The target was the bacterial C.SnaBI control protein.

Target sequence: MNSLSTAIAQALVKYRHLSHLSQEELADAAGIHRTYVSQIERGLKMPTVAILFKISKALNIRASDLIGEIEGQYAELQD

Starting antibody Fv, numbered sequentially along each chain: VH: QVQLVQSGAEVKKPGASVKVSCKAFGYTLTNDTFHWVRQAPGQGLEWVGWIDFKYDKTNYAQKFQGRVTMTRDTSISTAYMELSRLRSDDTAVYYCARTQGPFNRFDIWGQGTMVTVSS VL: DIQMTQSPSSVSASVGDRVTIACRASESVTYLLNWYQQRPGKAPQLLIYAASRLGSGVPSRFSGSGSGTDFTLTINSLQPEDFATYYCQQVYREPYTFGGGTKLEIK

The two are predicted to dock like this:
């Protein structure tokens, strides 16, 4: 995984766990396949902006909240 | 207008059980998590546990594990908390509160249910 | 369990005053810290979430700050309706523990 893929994975895992959702439950709520959630969280897929919006809606947050968490995780990895 | 309405006050003897209800009005429940919080007279707030409404998952504070059961009925948009083997120090107002998402803000609260445990 | 310590336990103030309430966590909770207002005989109401974000409908005279272990609720220009008890709550790790409360009384 590169640093950005890792930051995305970490942000998604963090917010999913804080929401008390399994990967399958998040996928169901976002209208995406469970395998895709797993691949993002393992750093194997870079989600599109459209997918980030679907995930953000499923988590009941703004897309900017999710991007902000990703940006924070990314900054930590650059140190 | 979104609202949580709880069942009425209860008076119980030590050793009994109580079941408090919390009904949601004004919206369709989706990925809501319902938390139960209690407050003994003149005291602070104590988190009891949560139930996930859609997936029927629960987690309880260790202090209440084995005595508390949280359930829900999706057909009437209602969450329940049952506390068994009551003792006098269980006397409190029991609140339900709702949250959605990772920030876990308890943004909607029920009015509270007073449970009194006395001989 | 993460223990939450509030100070002061009570404060007396006048309408128009600025009041600051502190909350300290026994270990880092990052920004996952909420503040609630409870008027006598009423349920708590959300004021602040994620350390510094205003809840819906909350007046701008309320503000929150801090991260990690040290957090502050500030009320600028107290109003008569602000005399209540205030609680912090960490939502970083279960059990989601509350501070002991701070009672704000009219002087």
């Amino acid at each position: 995984m590169n640093s950005l893929s890792t930051a995305i994975a970490q942000a998604l895992v963090k917010y999913r766990h804080l929401s008390h959702l399994s990967q399958e439950e998040l996928a169901d709520a976002a209208g995406i396949h469970r395998t895709y959630v797993s691949q993002i969280e393992r750093g194997l897929k870079m989600p599109t902006v459209a997918i980030l919006f679907k995930i953000s809606k499923a988590l009941n947050i703004r897309a900017s909240d999710l991007i902000g968490e990703i940006e924070g995780q990314y900054a930590e990895l650059q140190d | 207008q979104v609202q949580l309405v709880q069942s009425g006050a209860e008076v119980k003897k030590p050793g009994a059980s109580v079941k408090v209800s919390c009904k949601a009005f004004g919206y369709t429940l989706t990925n809501d998590t319902f938390h139960w919080v209690r407050q003994a007279p003149g005291q602070g707030l104590e988190w009891v546990g949560w139930i996930d409404f859609k997936y029927d998952k629960t987690n309880y504070a260790q202090k209440f594990q084995g005595r508390v059961t949280m359930t829900r009925d999706t057909s009437i948009s209602t969450a329940y908390m049952e506390l068994s083997r009551l003792r006098s120090d269980d006397t409190a107002v029991y609140y339900c509160a709702r949250t959605q998402g990772p920030f876990n803000r308890f943004d909607i609260w029920g009015q509270g249910t007073m449970v009194t445990v006395s001989s | 369990d993460i223990q939450m310590t509030q100070s002061p336990s009570s404060v007396s103030a006048s309408v128009g005053d600025r009041v600051t309430i502190a909350c300290r966590a026994s270990e880092s909770v990052t920004y996952l810290l909420n503040w609630y207002q409870q008027r006598p005989g009423k349920a708590p109401q959300l004021l602040i979430y994620a350390a510094s974000r205003l809840g819906s409908g909350v007046p701008s005279r309320f503000s929150g700050s801090g991260s990690g272990t040290d957090f502050t609720l500030t009320i600028n220009s107290l109003q008569p309706e602000d005399f209540a008890t205030y609680y912090c709550q960490q939502v970083y790790r279960e059990p989601y523990t509350f501070g002991g409360g701070t009672k704000l009384e009219i002087k």

All structures and binding outcomes described here were predicted from models rather than measured.

Of the parent sequence and the VH F103N variant, the better predicted binder was the parent, by a wide margin. In CDR-H3, VH F103 had rested against target Y15, I61 and D65, whereas the variant could not be placed reliably on the target. This patch probably needed a broad ring that a small polar amide could not replace.

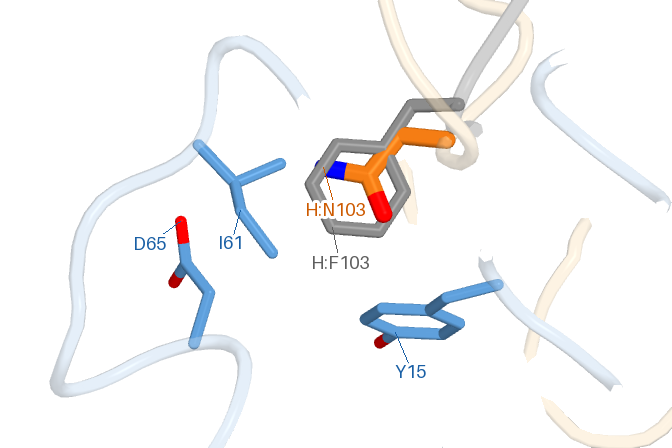
VH F103N beside target Y15, I61 and D65, with the old side chain in gray, the new one in orange and target residues in blue. Only one of the repeated predictions is pictured each time, with dashes for its possible hydrogen bonds; the text follows the consensus of the predictions, so the two can differ.

In a word, the predicted result of VL Y92F in CDR-L3 was worse. The tyrosine had made no consistent contact with the target, and the phenylalanine only grazed target L18. The contacts did not explain why removing the hydroxyl was costly.

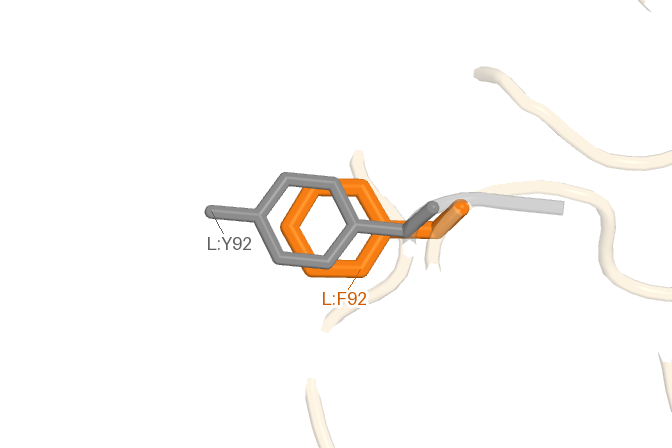
VL Y92F, with no target residue near enough to be drawn.

When VL E94Q was introduced in CDR-L3, the modeled complex was about as tight as before. Glutamate and glutamine both just brushed target H20, suggesting that the negative charge mattered little at this edge of the interface. The change was not kept.

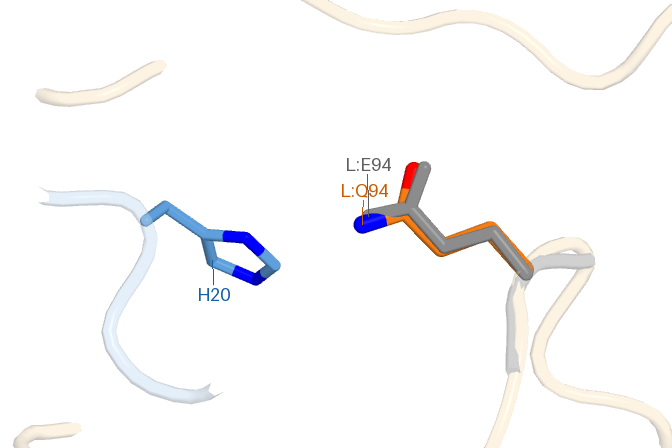
VL E94Q beside target H20.

For VH Q100D in CDR-H3, the prediction was far worse binding. The glutamine had lain against target N60 and hydrogen-bonded to it, and with aspartate no dependable binding arrangement emerged. Aspartate is shorter, charged and lacks a side-chain hydrogen-bond donor, any of which might have been responsible.

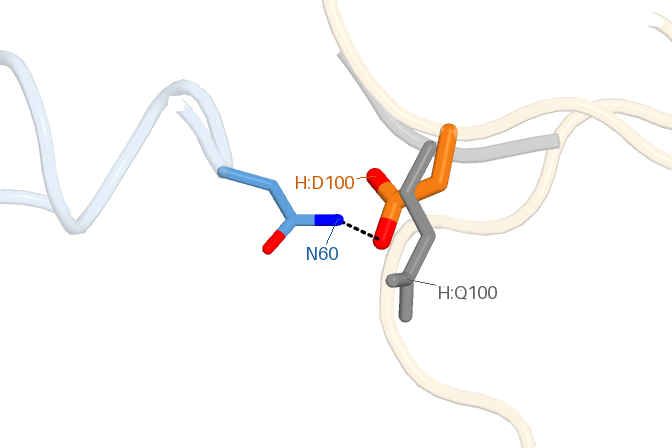
VH Q100D beside target N60.

The VL Y96A variant was predicted to bind about as well as the parent sequence, which was retained. Alanine removed the hydrogen bond from this CDR-L3 position to target H20 and made no lasting contact of its own. That bond therefore appeared dispensable.

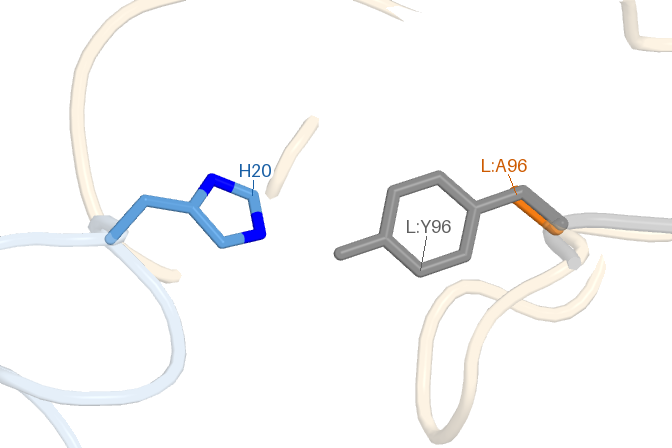
VL Y96A beside target H20.

Between the parent sequence and a variant combining VH K57R, VH F103Y, VL L32E and VL E94P, the prediction strongly favored the parent. VH K57 in CDR-H2 had formed a salt bridge with target E25 and a hydrogen bond to the backbone of target H20. VH F103 had covered its patch around target Y15, VL L32 in CDR-L1 had leaned on target L18, and VL E94 had skimmed target H20. The variant had no reliable placement. A charge set against a target leucine was one plausible cause, but no single change could be blamed.

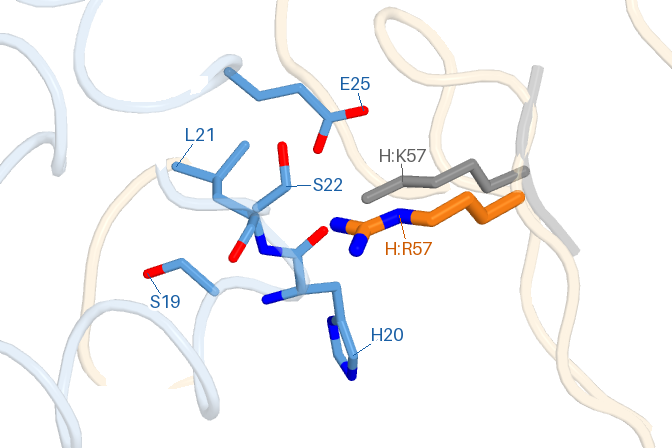
VH K57R, with the variant laid onto the parent's pose, near target S19, H20, L21, S22 and E25.

The computed effect of VL E94Y was best summed up as worse. Where glutamate had scarcely reached target H20, tyrosine packed against it and formed a hydrogen bond. VH N104 also gained a hydrogen bond to that histidine, while VL Y96 lost its own. The added contacts did not account for the result, although fitting a bulky ring here may have carried a cost.

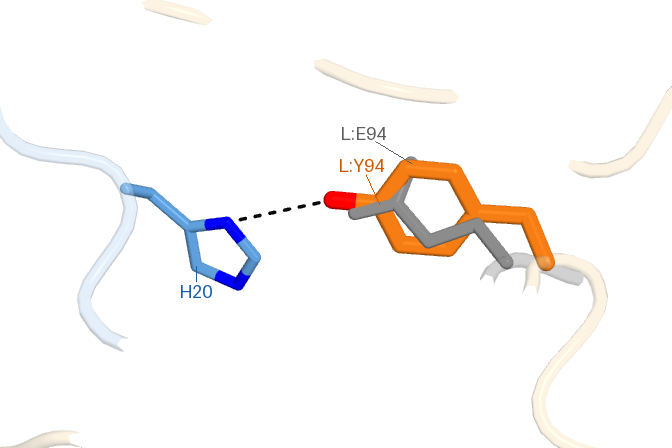
VL E94Y beside target H20.

With VL T30E introduced in CDR-L1, the modeled complex was far tighter. Threonine had made no stable contact, but the longer, negatively charged glutamate formed a salt bridge with target K14. Elsewhere, VH P102 gained packing against target L59, and VH Y55 lost a hydrogen bond to the backbone of target E25. The new charge pair was the likeliest source of the gain, and this variant became the parent sequence.

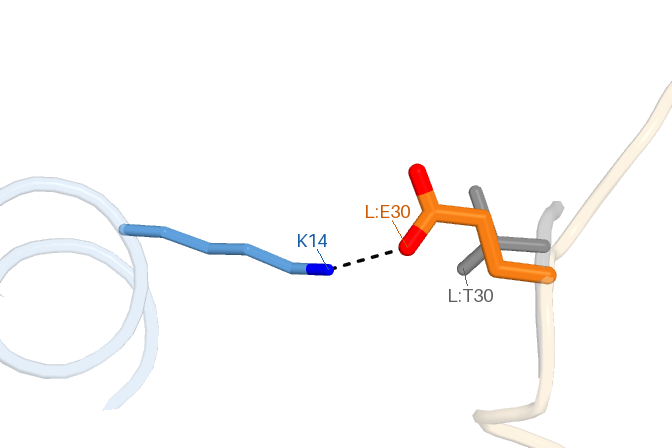
VL T30E beside target K14.

For VH Y55G, VH F103Y, VL L32V and VL E94Q together, the call was far worse predicted binding. Glycine in CDR-H2 gave up the hydrogen bond from VH Y55 to target D28 and most of its contact with target E25, and the shorter VL V32 no longer held target L18. The salt bridge from VH K54 to target D28 also disappeared, and VH D52 came close to the like-charged target E25. VH Y103 preserved the ring's packing and added a hydrogen bond to target Y15, while VL Q94 still brushed target H20. The losses seemed to outweigh the new bond, though their separate costs were unresolved.

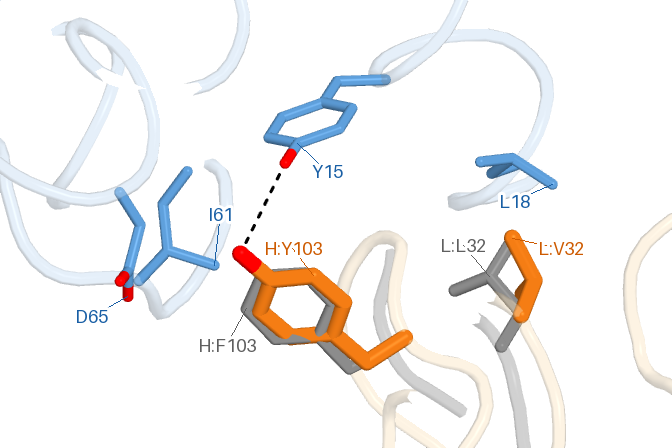
VH F103Y and VL L32V near target Y15, L18, I61 and D65.

The VH D52S variant was expected to bind better than the parent sequence. Neither residue at this CDR-H2 position touched the target consistently, but VH Y55 gained packing against target L21. Removing a negative charge from a loop facing target E25 and D28 may have eased repulsion or let the loop settle. The change was carried forward alongside VL T30E.

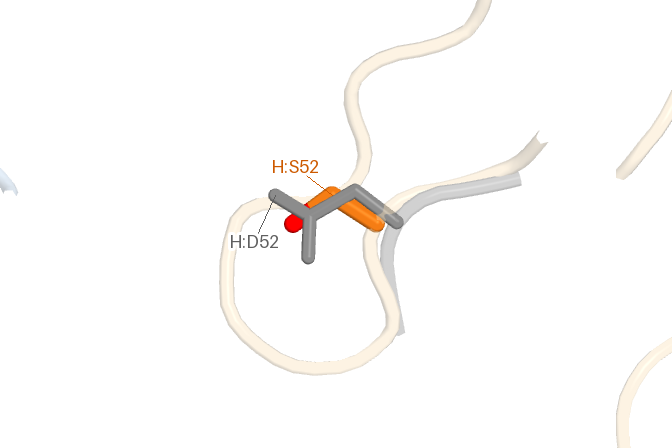
VH D52S, with no target residue near enough to be drawn.

Of the parent sequence and the VH T33I variant, neither was the clearly better predicted binder. Both threonine and isoleucine at this CDR-H1 position sat against target H20, so either branched side chain apparently sufficed. The parent sequence stayed as it was.

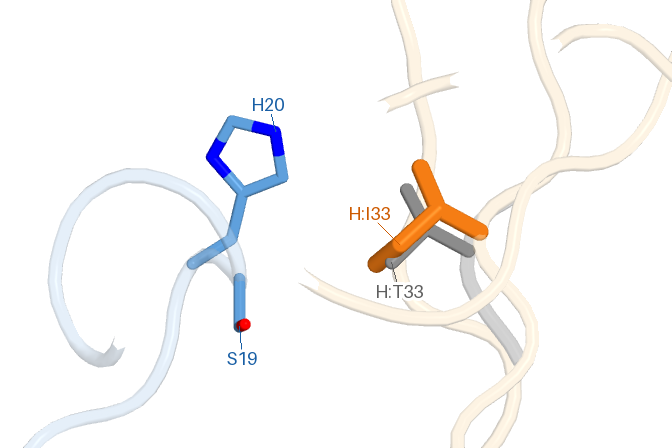
VH T33I beside target S19 and H20.

Put briefly, VH G101M in CDR-H3 was predicted to be far worse. Glycine had lightly touched target L18, S19 and L59. Methionine packed against target S19 and H20 and made a backbone hydrogen bond to target N60, but VH Q100 lost its hold on that asparagine, and VH P102 exchanged target L59 for S19. The added side chain seemed to push the loop out of a better fit.

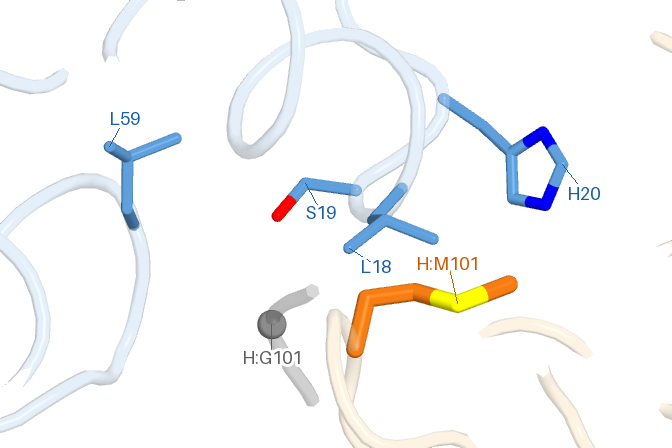
VH G101M among target L18, S19, H20 and L59.

When VH P102R was introduced, predicted binding was much weaker. This CDR-H3 proline had nestled among target Y15, L18, L59 and I61, and the arginine variant gave no trustworthy model of the complex. A long, charged side chain was probably ill suited to that hydrophobic surface, and the loop may also have missed the rigidity of proline.

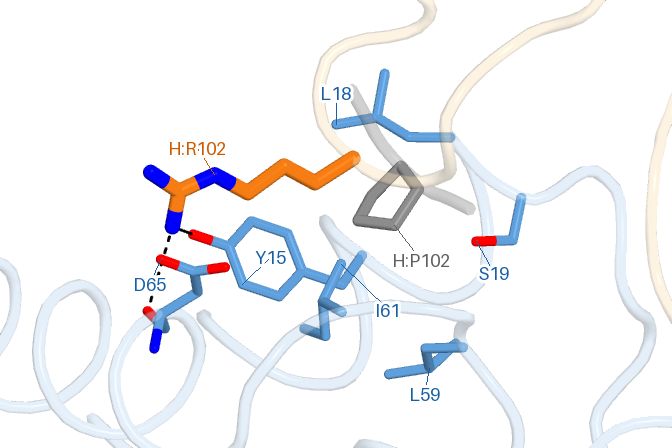
VH P102R among target Y15, L18, S19, L59, I61 and D65.

On VH Y55L in CDR-H2, the computed verdict was worse. Tyrosine had lain across target L21 and E25, whereas leucine reached only the latter. VH K57 lost both its salt bridge to target E25 and its hydrogen bond to the backbone of target H20. New packing of VH N31 against target L21 and a hydrogen bond from VH T33 to target H20 apparently did not compensate. The ring may have helped to position its neighbors.

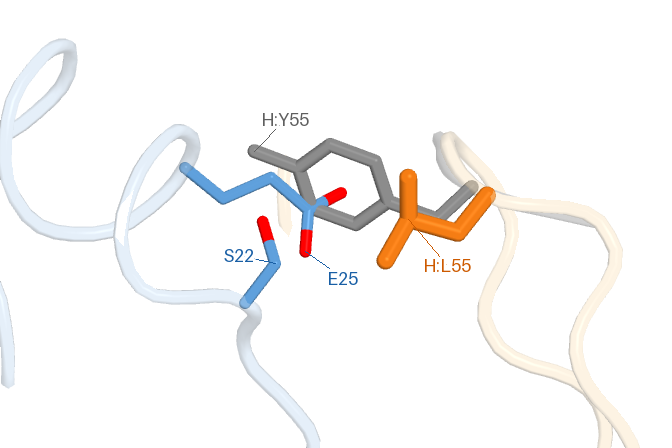
VH Y55L, with the old binder laid onto the new pose, near target S22 and E25.

The VH K54Y variant was predicted to bind less well than the parent sequence. The CDR-H2 lysine had formed a salt bridge with target D28, and tyrosine found no steady partner. Loss of that charge pair was the simplest explanation.

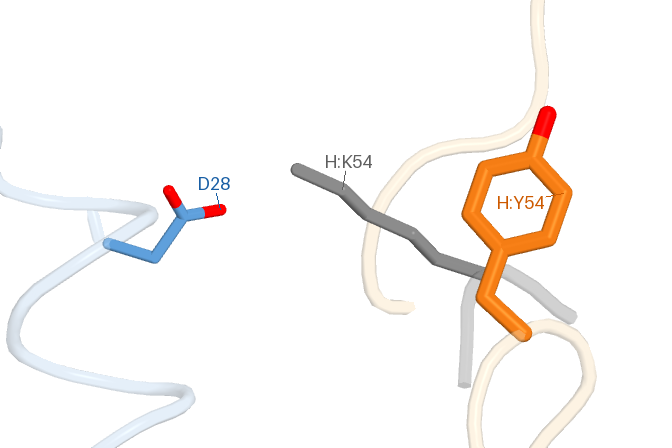
VH K54Y beside target D28.

Between the parent sequence and the VH G101Q variant, the parent was by far the better predicted binder. Glycine had fitted close to target L18, S19 and L59, and with glutamine the binding mode became uncertain. Taken with the methionine result, this suggested little room for a long side chain, whether polar or not.

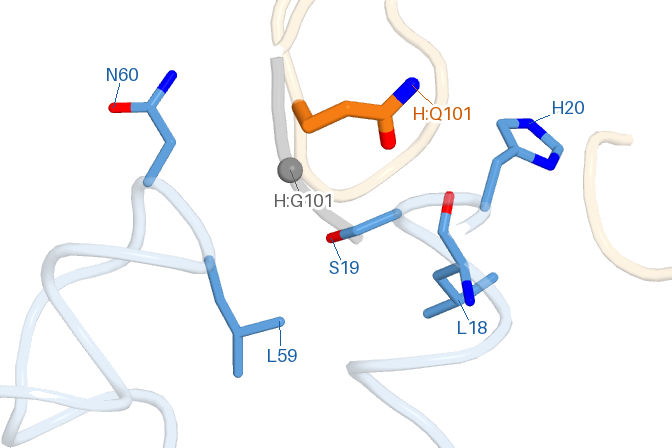
VH G101Q among target L18, S19, H20, L59 and N60.

In a word, the combination of VH T33I, VH D56N, VH R105E and VL Y92L was predicted to be better. VH I33 rested on target H20 as threonine had, and VL L92 grazed target L18 as tyrosine had in this parent. VH positions 56 in CDR-H2 and 105 in CDR-H3 made no consistent target contact before or after. VH Q100 traded its earlier hydrogen bond and packing with target N60 for a backbone hydrogen bond to it. These contacts did not explain the gain. VH T33I alone had been neutral, which pointed to the other changes or a joint effect, perhaps involving longer-range electrostatics. All four were kept.

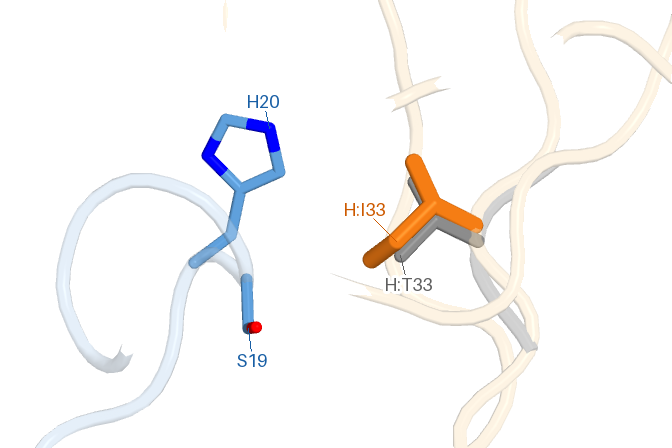
VH T33I, from the combined variant, beside target S19 and H20.

This variant was the best overall and was predicted to bind far better than the starting design, with a confidently modeled interface. It carried T33I, D52S, D56N and R105E in VH, and T30E and Y92L in VL.

Final sequence: VH: QVQLVQSGAEVKKPGASVKVSCKAFGYTLTNDIFHWVRQAPGQGLEWVGWISFKYNKTNYAQKFQGRVTMTRDTSISTAYMELSRLRSDDTAVYYCARTQGPFNEFDIWGQGTMVTVSS VL: DIQMTQSPSSVSASVGDRVTIACRASESVEYLLNWYQQRPGKAPQLLIYAASRLGSGVPSRFSGSGSGTDFTLTINSLQPEDFATYYCQQVLREPYTFGGGTKLEIK

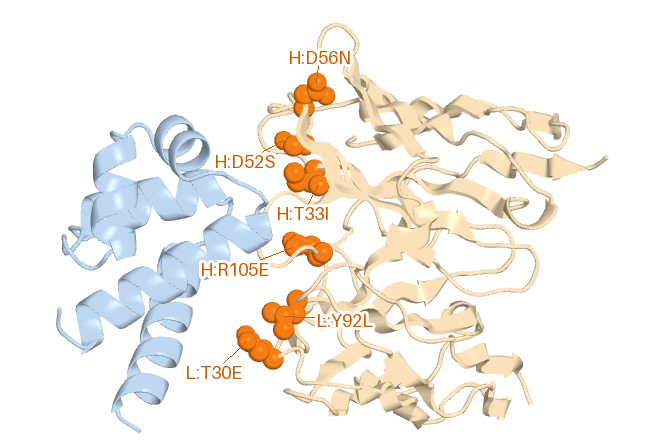
The whole final complex, with the target in pale blue, the binder in pale orange and side chains that differ from the start as orange spheres.

Overall, the predictions favored a snug nonpolar center flanked by complementary charges. In the center, they preferred glycine at VH 101, proline at VH 102 and an aromatic ring at VH 103, fitted to the surface formed by target Y15, L18, L59 and I61. VL L32 added packing against target L18, and glutamine was preferred to aspartate at VH 100, beside target N60.

On the flanks, the predictions favored an acidic side chain at VL 30 for target K14, a lysine at VH 54 for target D28, a tyrosine at VH 55 over target L21 and E25, and a small neutral residue at VH 52. The final model also paired VH K57 with target E25, VL R53 with target D65 (though near the like-charged target R62), and VL Y31 with target Y15 and E69, but none of these was tested alone. Around target H20, against which VH W50 packed, an extra hydrogen bond did not ensure a gain, and losing one was tolerated. The changes to avoid, by these predictions, were long side chains at VH 101, a bulky ring at VL 94, charged or small polar replacements in the nonpolar center, and loss of the CDR-H2 contacts with target E25 and D28.